# Side chains at the interface of a minibinder and Mini-ribonuclease 3

The starting design is a 63-residue minibinder that lays two helices against a largely helical face of bacterial Mini-ribonuclease 3. All structures here are predictions, and effects on binding are computed from the modelled interfaces, not measured.

Target sequence: MTQFDDHPLWQSSLNPADAPAVQSLSPVALAYLGDAVFELYVRCCYLFPPRRIGDFHRRVVAQVRAEQQAQILTTLLPQLTDPEKEWVRRGRNAATSTSRRANPELYQAASGLETLLGYLYLRDARRLDELLALIELPDAAPR

Starting design: MSEYEPVERSYEFFQRKLARLERELARVTDDPDYRRIIVAALRRVGGLYRDFYERDIRELRRR

Computed backbone of the complex, before any changes:
Amino acid sequence: MTQFDDHPLWQSSLNPADAPAVQSLSPVALAYLGDAVFELYVRCCYLFPPRRIGDFHRRVVAQVRAEQQAQILTTLLPQLTDPEKEWVRRGRNAATSTSRRANPELYQAASGLETLLGYLYLRDARRLDELLALIELPDAAPR
Amino acid sequence: MSEYEPVERSYEFFQRKLARLERELARVTDDPDYRRIIVAALRRVGGLYRDFYERDIRELRRR
Repeated sequence: MTQFDDHPLWQSSLNPADAPAVQSLSPVALAYLGDAVFELYVRCCYLFPPRRIGDFHRRVVAQVRAEQQAQILTTLLPQLTDPEKEWVRRGRNAATSTSRRANPELYQAASGLETLLGYLYLRDARRLDELLALIELPDAAPR
Repeated sequence: MSEYEPVERSYEFFQRKLARLERELARVTDDPDYRRIIVAALRRVGGLYRDFYERDIRELRRR
């Protein structure tokens, strides 16, 4: 998509003097950033053609929910470097909740994906775009 | 008309999400450098969406 060839996701806001500190950032804080980054990507993919707001929201929700993010992580795993897999592991571990009633593995996987995306947005925006391009977002209406 | 409504509501919804994430960061970390780095990045993400939104509206008005 031409919008993404020129889009600002290629450029991090990170001050170069802060680069060493990124390795010490909380995985939870990185996951918050990754949550925003991934939703930005999904929203930009569905922004055009214009849709009724309910249809647009259903498409976005279908991609950002934990179950879908866990599936996306599974498809990306073979493409990840060892340092990237380590960020995913740190994000999964930081999302620990033994009291959750539903699929804690899915929530942890989603948090792992978001932690990695947040990290890459700060440290390697080109790599971030490479991984996002591997994610196939459906063009057909969900349900 | 309907083309503008979906885009504008999408923009407002995402901006509210970003504001919520900034508020929740205070519960996650009290390190000033941590907060500065992540908050700056979140605001950059919001700015990127604003740039896409404004570009698309401008293109529609040209056509």

The binder's first helix runs from the target loop around Pro50, past the acidic Asp35 and Glu39, to Tyr32. The second returns across the target's Leu33, Leu40 and Cys44 toward Phe48. Each round alters the reference, meaning the best design so far, and is compared with it.

## The central helical face

Q: Binder Ile38 rests against target Ala29 and Leu33. What does I38T do in round 1?

A: Computed binding drops sharply, and the binder can no longer be placed reliably. Threonine is smaller and carries a hydroxyl, which probably suits this nonpolar patch poorly.

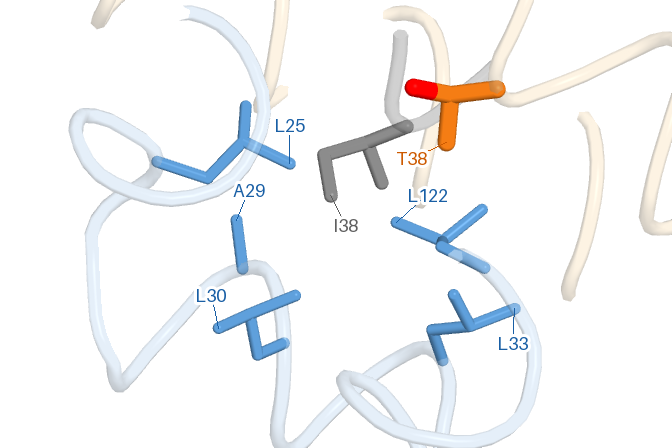
I38T near target Ala29 and Leu33, with the old side chain gray, the new one orange and target residues blue. In every panel, a dashed line is a polar contact in that particular model; a bond that most other predictions lack is treated as absent in the text.

Q: Binder Phe14 lies across target Ala36, Glu39, Leu40 and Arg43. How does F14H fare in round 2?

A: It is predicted to be very harmful, leaving no trustworthy model of the complex. Histidine keeps a ring, but a smaller, more polar one that may cover this surface less well.

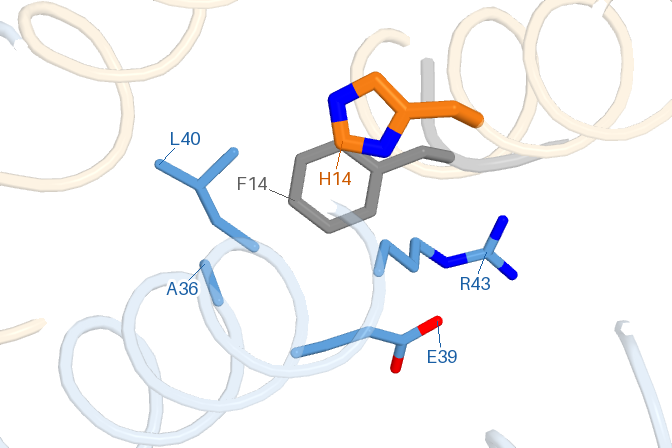
F14H, overlaid on the reference pose, with target Ala36, Glu39, Leu40 and Arg43.

Q: Round 3 combines L42I and L48V. Binder Leu42 touches target Leu33, and binder Leu48 touches target Leu9 and Leu40. What follows?

A: The variant is expected to be a much weaker binder, and its placement is uncertain. Both new side chains branch next to the backbone, which could disturb the helix or its packing, but their effects cannot be separated.

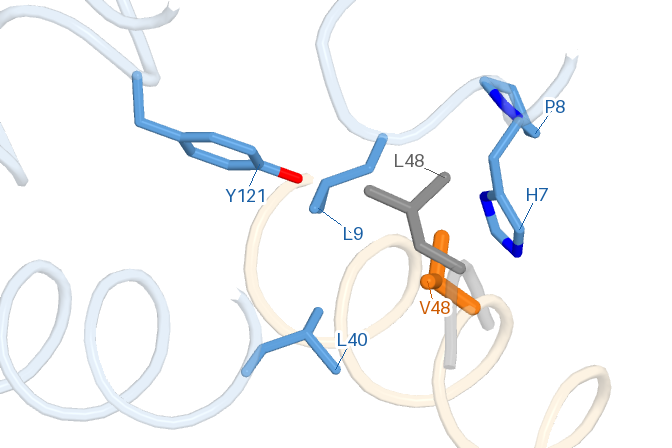
L48V beside target Leu9, Leu40 and Tyr121.

Q: Round 4 makes L48I alone, at the same contact with target Leu9 and Leu40. How does it compare?

A: It is predicted to strengthen binding and becomes the reference. Isoleucine touches the same partners, while binder Arg44 gains a hydrogen bond to target Ser13. Its shape may fit better, though the contacts do not clearly explain the gain.

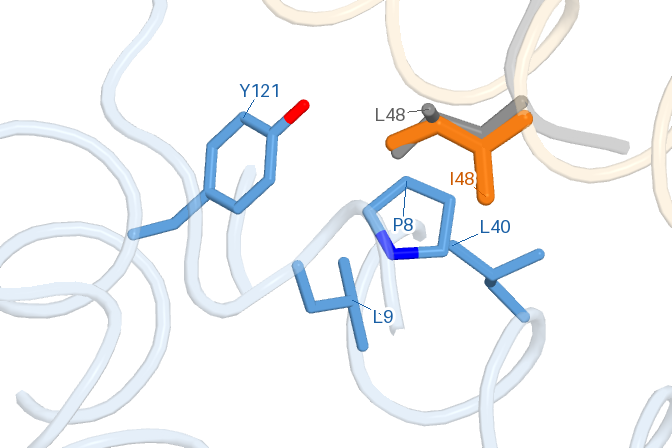
L48I among target Pro8, Leu9, Leu40 and Tyr121.

Q: Binder Ile37 sits against target Asp18 and Leu122. What comes of I37N in round 5?

A: Computed binding falls steeply, and no dependable bound arrangement emerges. A polar amide is probably a poor replacement for the hydrocarbon lying against target Leu122.

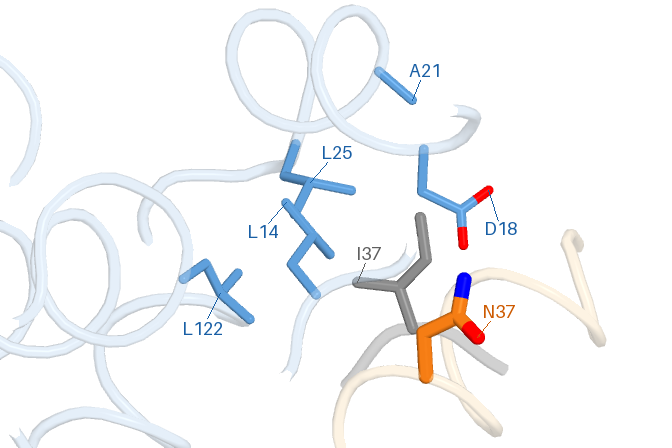
I37N, overlaid on the reference pose, near target Asp18, Leu25 and Leu122.

## The first helix and its neighbours on the second

Q: Round 6 pairs P6E with F13D. Binder Pro6 touches target Arg51, Arg52 and Ile53, and binder Phe13 touches target His57. What is the effect?

A: The pair is predicted to be helpful, and both substitutions are carried forward. Glu6 keeps only the contact with target Ile53, and Asp13 just grazes target Arg43. Removing proline may steady the helix, and acids may suit this arginine-rich region, but neither substitution can be credited alone.

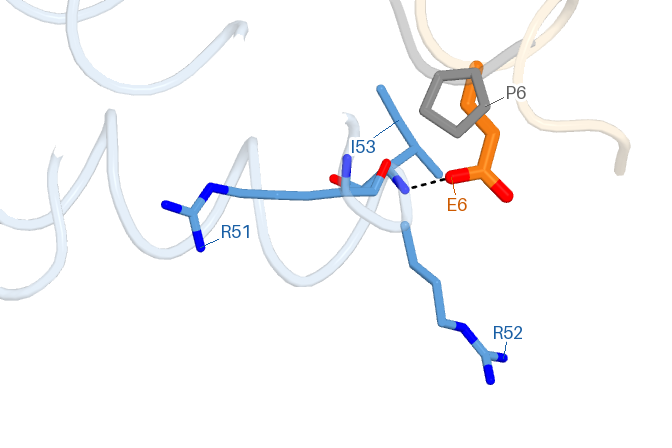
P6E beside target Arg51, Arg52 and Ile53.

Q: In this reference, binder Ile48 touches target Leu40. What happens with I48F in round 7?

A: Computed binding goes down. The ring keeps target Leu40 and also reaches Phe4, His7, Pro8, Leu9 and Cys44. Touching more need not mean fitting better, and the added bulk may crowd the site.

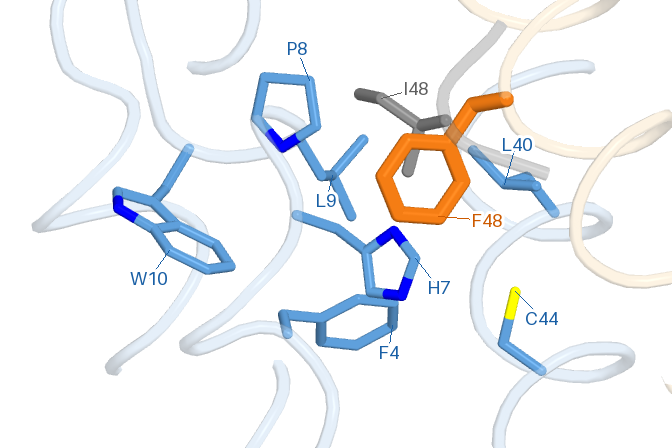
I48F among target Phe4, His7, Leu9, Leu40 and Cys44.

Q: Binder Leu42 leans on target Leu33. How does L42F do in round 8?

A: It is expected to hurt. Phenylalanine meets target Tyr32 and Ala36 as well as Leu33, in a space that seems better sized for leucine.

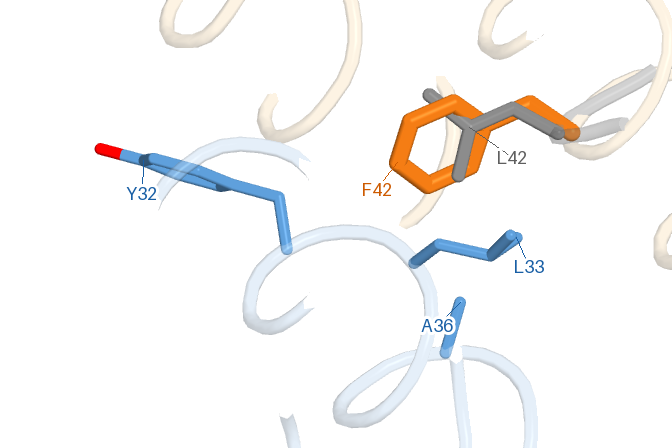
L42F with target Tyr32, Leu33 and Ala36.

Q: Round 9 makes K17R and R44P. Binder Lys17 forms salt bridges with target Asp35 and Glu39, and binder Arg44 hydrogen-bonds to target Gln11. What results?

A: The pair is predicted to weaken binding greatly. Arg17 retains only the bridge to target Glu39, Pro44 scarcely reaches target Tyr121, and binder Ile37 and Val45 lose some packing. Proline within a helix breaks backbone hydrogen bonding, making it a plausible cause, though it is not tested alone.

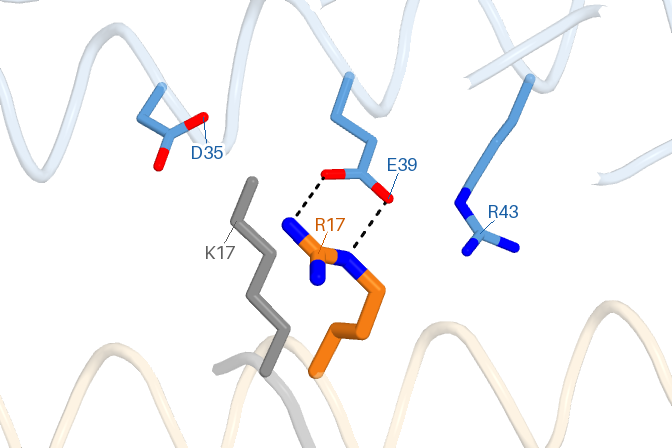
K17R near target Asp35, Glu39 and Arg43.

Q: Round 10 returns to binder Leu42, against target Leu33. What does L42Y do?

A: This variant is expected to be a far weaker binder. Tyrosine touches target Tyr32, Leu33 and Ala36 and hydrogen-bonds to the Tyr32 backbone. That bond probably cannot repay the cost of fitting both a large ring and a hydroxyl into a snug site.

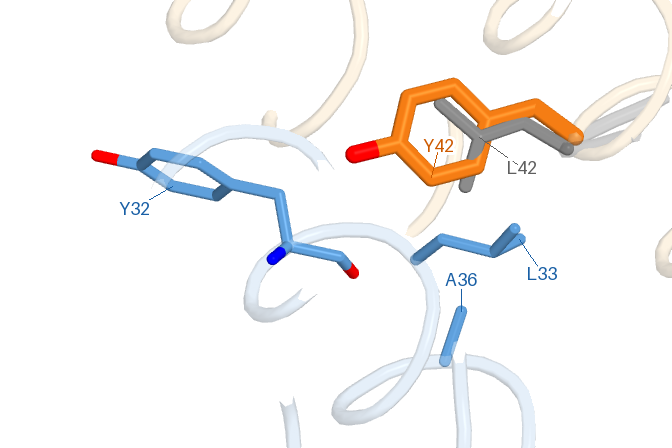
L42Y beside target Tyr32, Leu33 and Ala36.

Q: Binder Phe14 covers target Glu39, Leu40 and Arg43, while binder Ile37 meets target Asp18 and Leu122. How do F14Q and I37L fare together in round 11?

A: They are predicted to be very harmful, and the model cannot settle on a placement. Losing the phenyl ring would fit the result of round 2, but the altered shape at position 37 may also contribute.

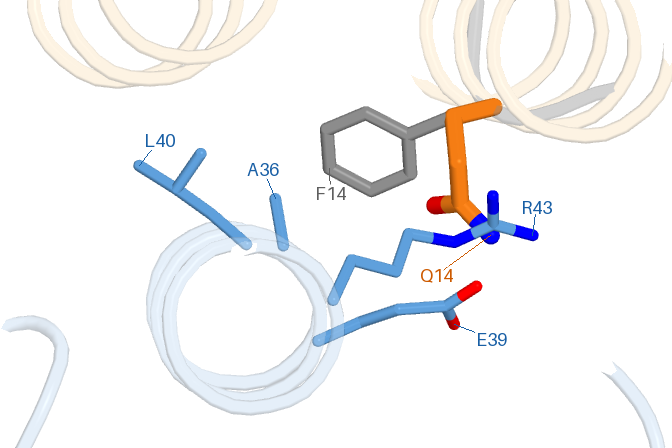
F14Q, overlaid on the reference pose, with target Ala36, Glu39, Leu40 and Arg43.

Q: Binder Glu6 touches target Ile53. What is the effect of E6W in round 12?

A: It is predicted to weaken binding. Tryptophan lies against target Leu47 and Phe56 instead, while binder Met1 picks up target Ile53. The new packing may not make up for losing a negative charge near the target's basic loop.

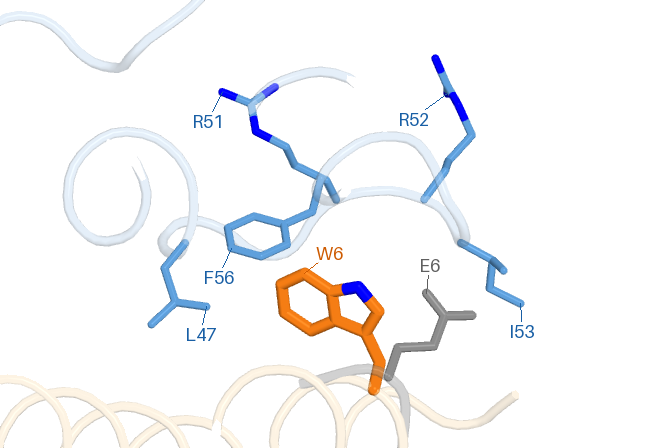
E6W with target Leu47, Arg51, Arg52, Ile53 and Phe56.

Q: Round 13 combines F14M and K17E. Binder Phe14 rests on target Glu39, Leu40 and Arg43, and binder Lys17 pairs with target Asp35 and Glu39. What happens?

A: Computed binding goes down a long way. Methionine keeps the ring's partners, but Glu17 puts a negative charge beside both target acids, and binder Ser10 and Tyr49 lose hydrogen bonds to target Arg43. Repulsion is a likely cause, although methionine may share the blame.

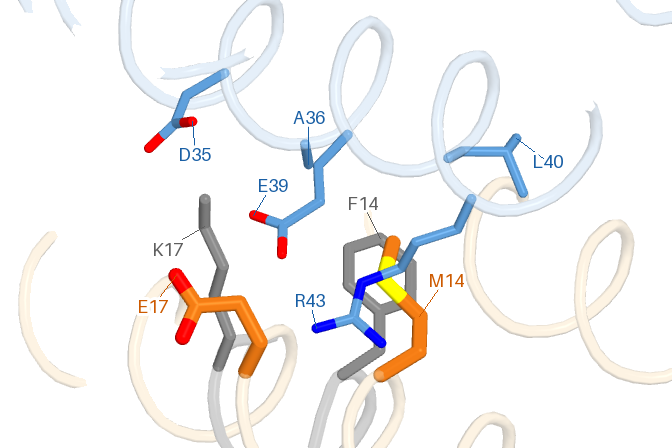
F14M and K17E facing target Asp35, Glu39, Leu40 and Arg43.

## The flanking loops and the surface between them

Q: Binder Arg44 hydrogen-bonds to the side chain and backbone of target Gln11. What does the charge reversal R44E do in round 14?

A: It is predicted to be harmless but no real gain, so the reference stays. Glu44 hydrogen-bonds to target Ser13 and Tyr121 instead. These uncharged polar neighbours appear able to accommodate either charge.

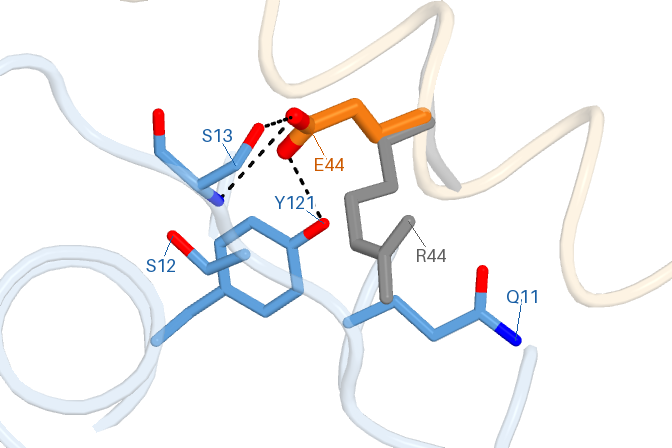
R44E near target Gln11, Ser13 and Tyr121.

Q: Round 15 makes L21W and I38M. Binder Leu21 touches target Tyr32 and Ala36, and binder Ile38 touches target Leu33. How does the pair compare?

A: It is expected to hurt badly. Trp21 hydrogen-bonds to target Asp35, while binder Lys17 loses its bridge to that acid and sits near the like-charged target Arg43. Met38 spreads over target Leu25, Ala29 and Leu33. Either substitution could be pushing its neighbours out of place.

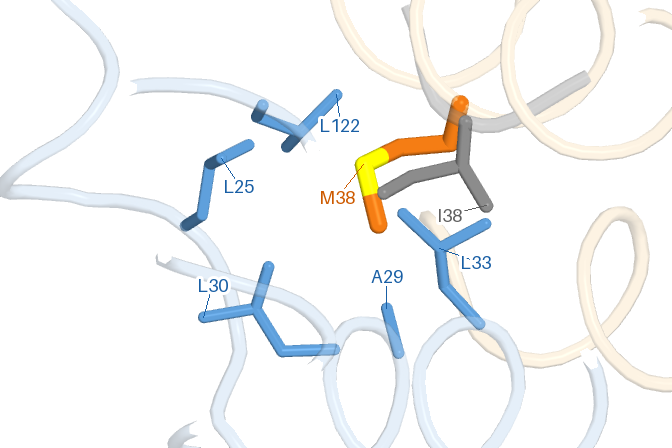
I38M among target Leu25, Ala29 and Leu33.

Q: Binder Asp56 makes only a glancing contact with target Leu47. What comes of D56A in round 16?

A: Computed binding rises sharply, and the variant becomes the reference. Alanine nestles against target Leu47, Phe48 and Pro50, while binder Glu3 and Val7 gain contacts nearby. A carboxylate is costly to bury, so a small nonpolar group probably lets the helix settle onto this hydrophobic patch.

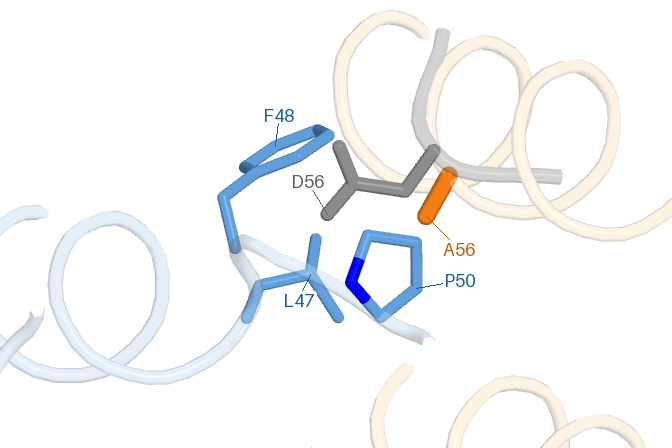
D56A beside target Leu47, Phe48 and Pro50.

Q: Binder Phe52 now contacts target Phe4, His7, Leu9, Cys44 and Phe48. What does F52E do in round 17?

A: It is predicted to be harmful. Of those target residues, glutamate keeps only Cys44, suggesting that this mostly nonpolar pocket is better filled by a ring than by a charge.

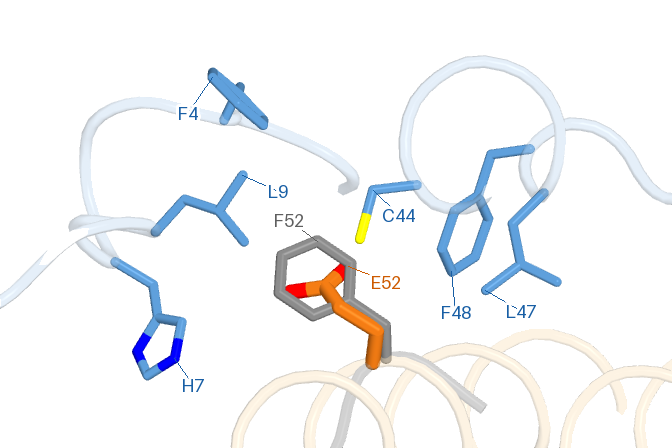
F52E among target Phe4, His7, Leu9, Cys44 and Phe48.

Q: Binder Lys17 still forms salt bridges with target Asp35 and Glu39. How does K17H fare in round 18?

A: Computed binding is essentially unchanged, and the reference keeps lysine. Histidine hydrogen-bonds to both acids, which may compensate for the lost salt bridges.

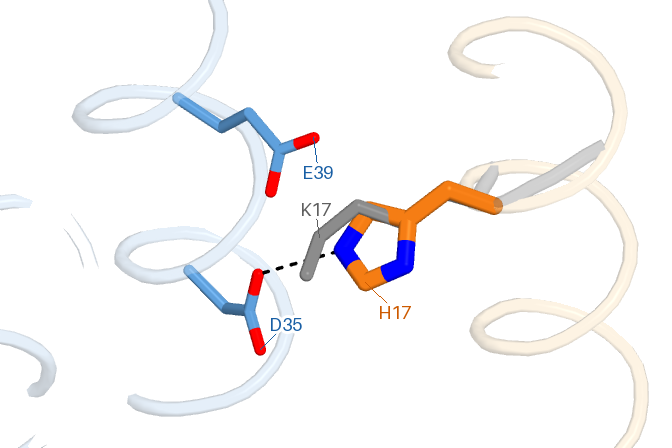
K17H with target Asp35 and Glu39.

## The whole interface

The best design overall comes from round 16 and carries P6E, F13D, L48I and D56A. It is expected to be a much stronger binder than the start, and its interface is modelled with confidence.

Final design: MSEYEEVERSYEDFQRKLARLERELARVTDDPDYRRIIVAALRRVGGIYRDFYERAIRELRRR

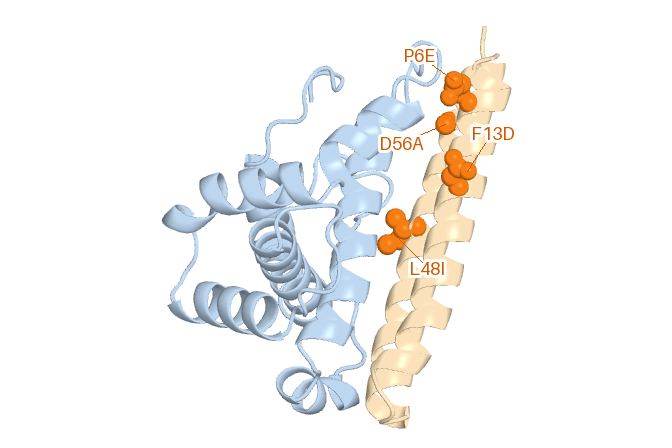
The final complex, with the target pale blue, the binder pale orange and side chains that differ from the start as orange spheres.

Against this target, the predictions favor a closely fitted hydrophobic core. On the binder, that means phenylalanine at 14 and 52, isoleucine at 37, 38 and 48, and leucine at 42. Position 56 favors a small nonpolar side chain against target Leu47, Phe48 and Pro50.

Around that core, they favor a hydrogen-bond donor such as lysine or histidine at binder position 17, facing target Asp35 and Glu39. Binder position 44 accepts arginine or glutamate, and acids at 6 and 13 are favored as a pair.

The predictions argue against polar replacements in the core, aromatic rings at 42 or 48, and tryptophan at 6. On the less direct evidence of paired substitutions, they also discourage an acid at 17 and proline within the second helix.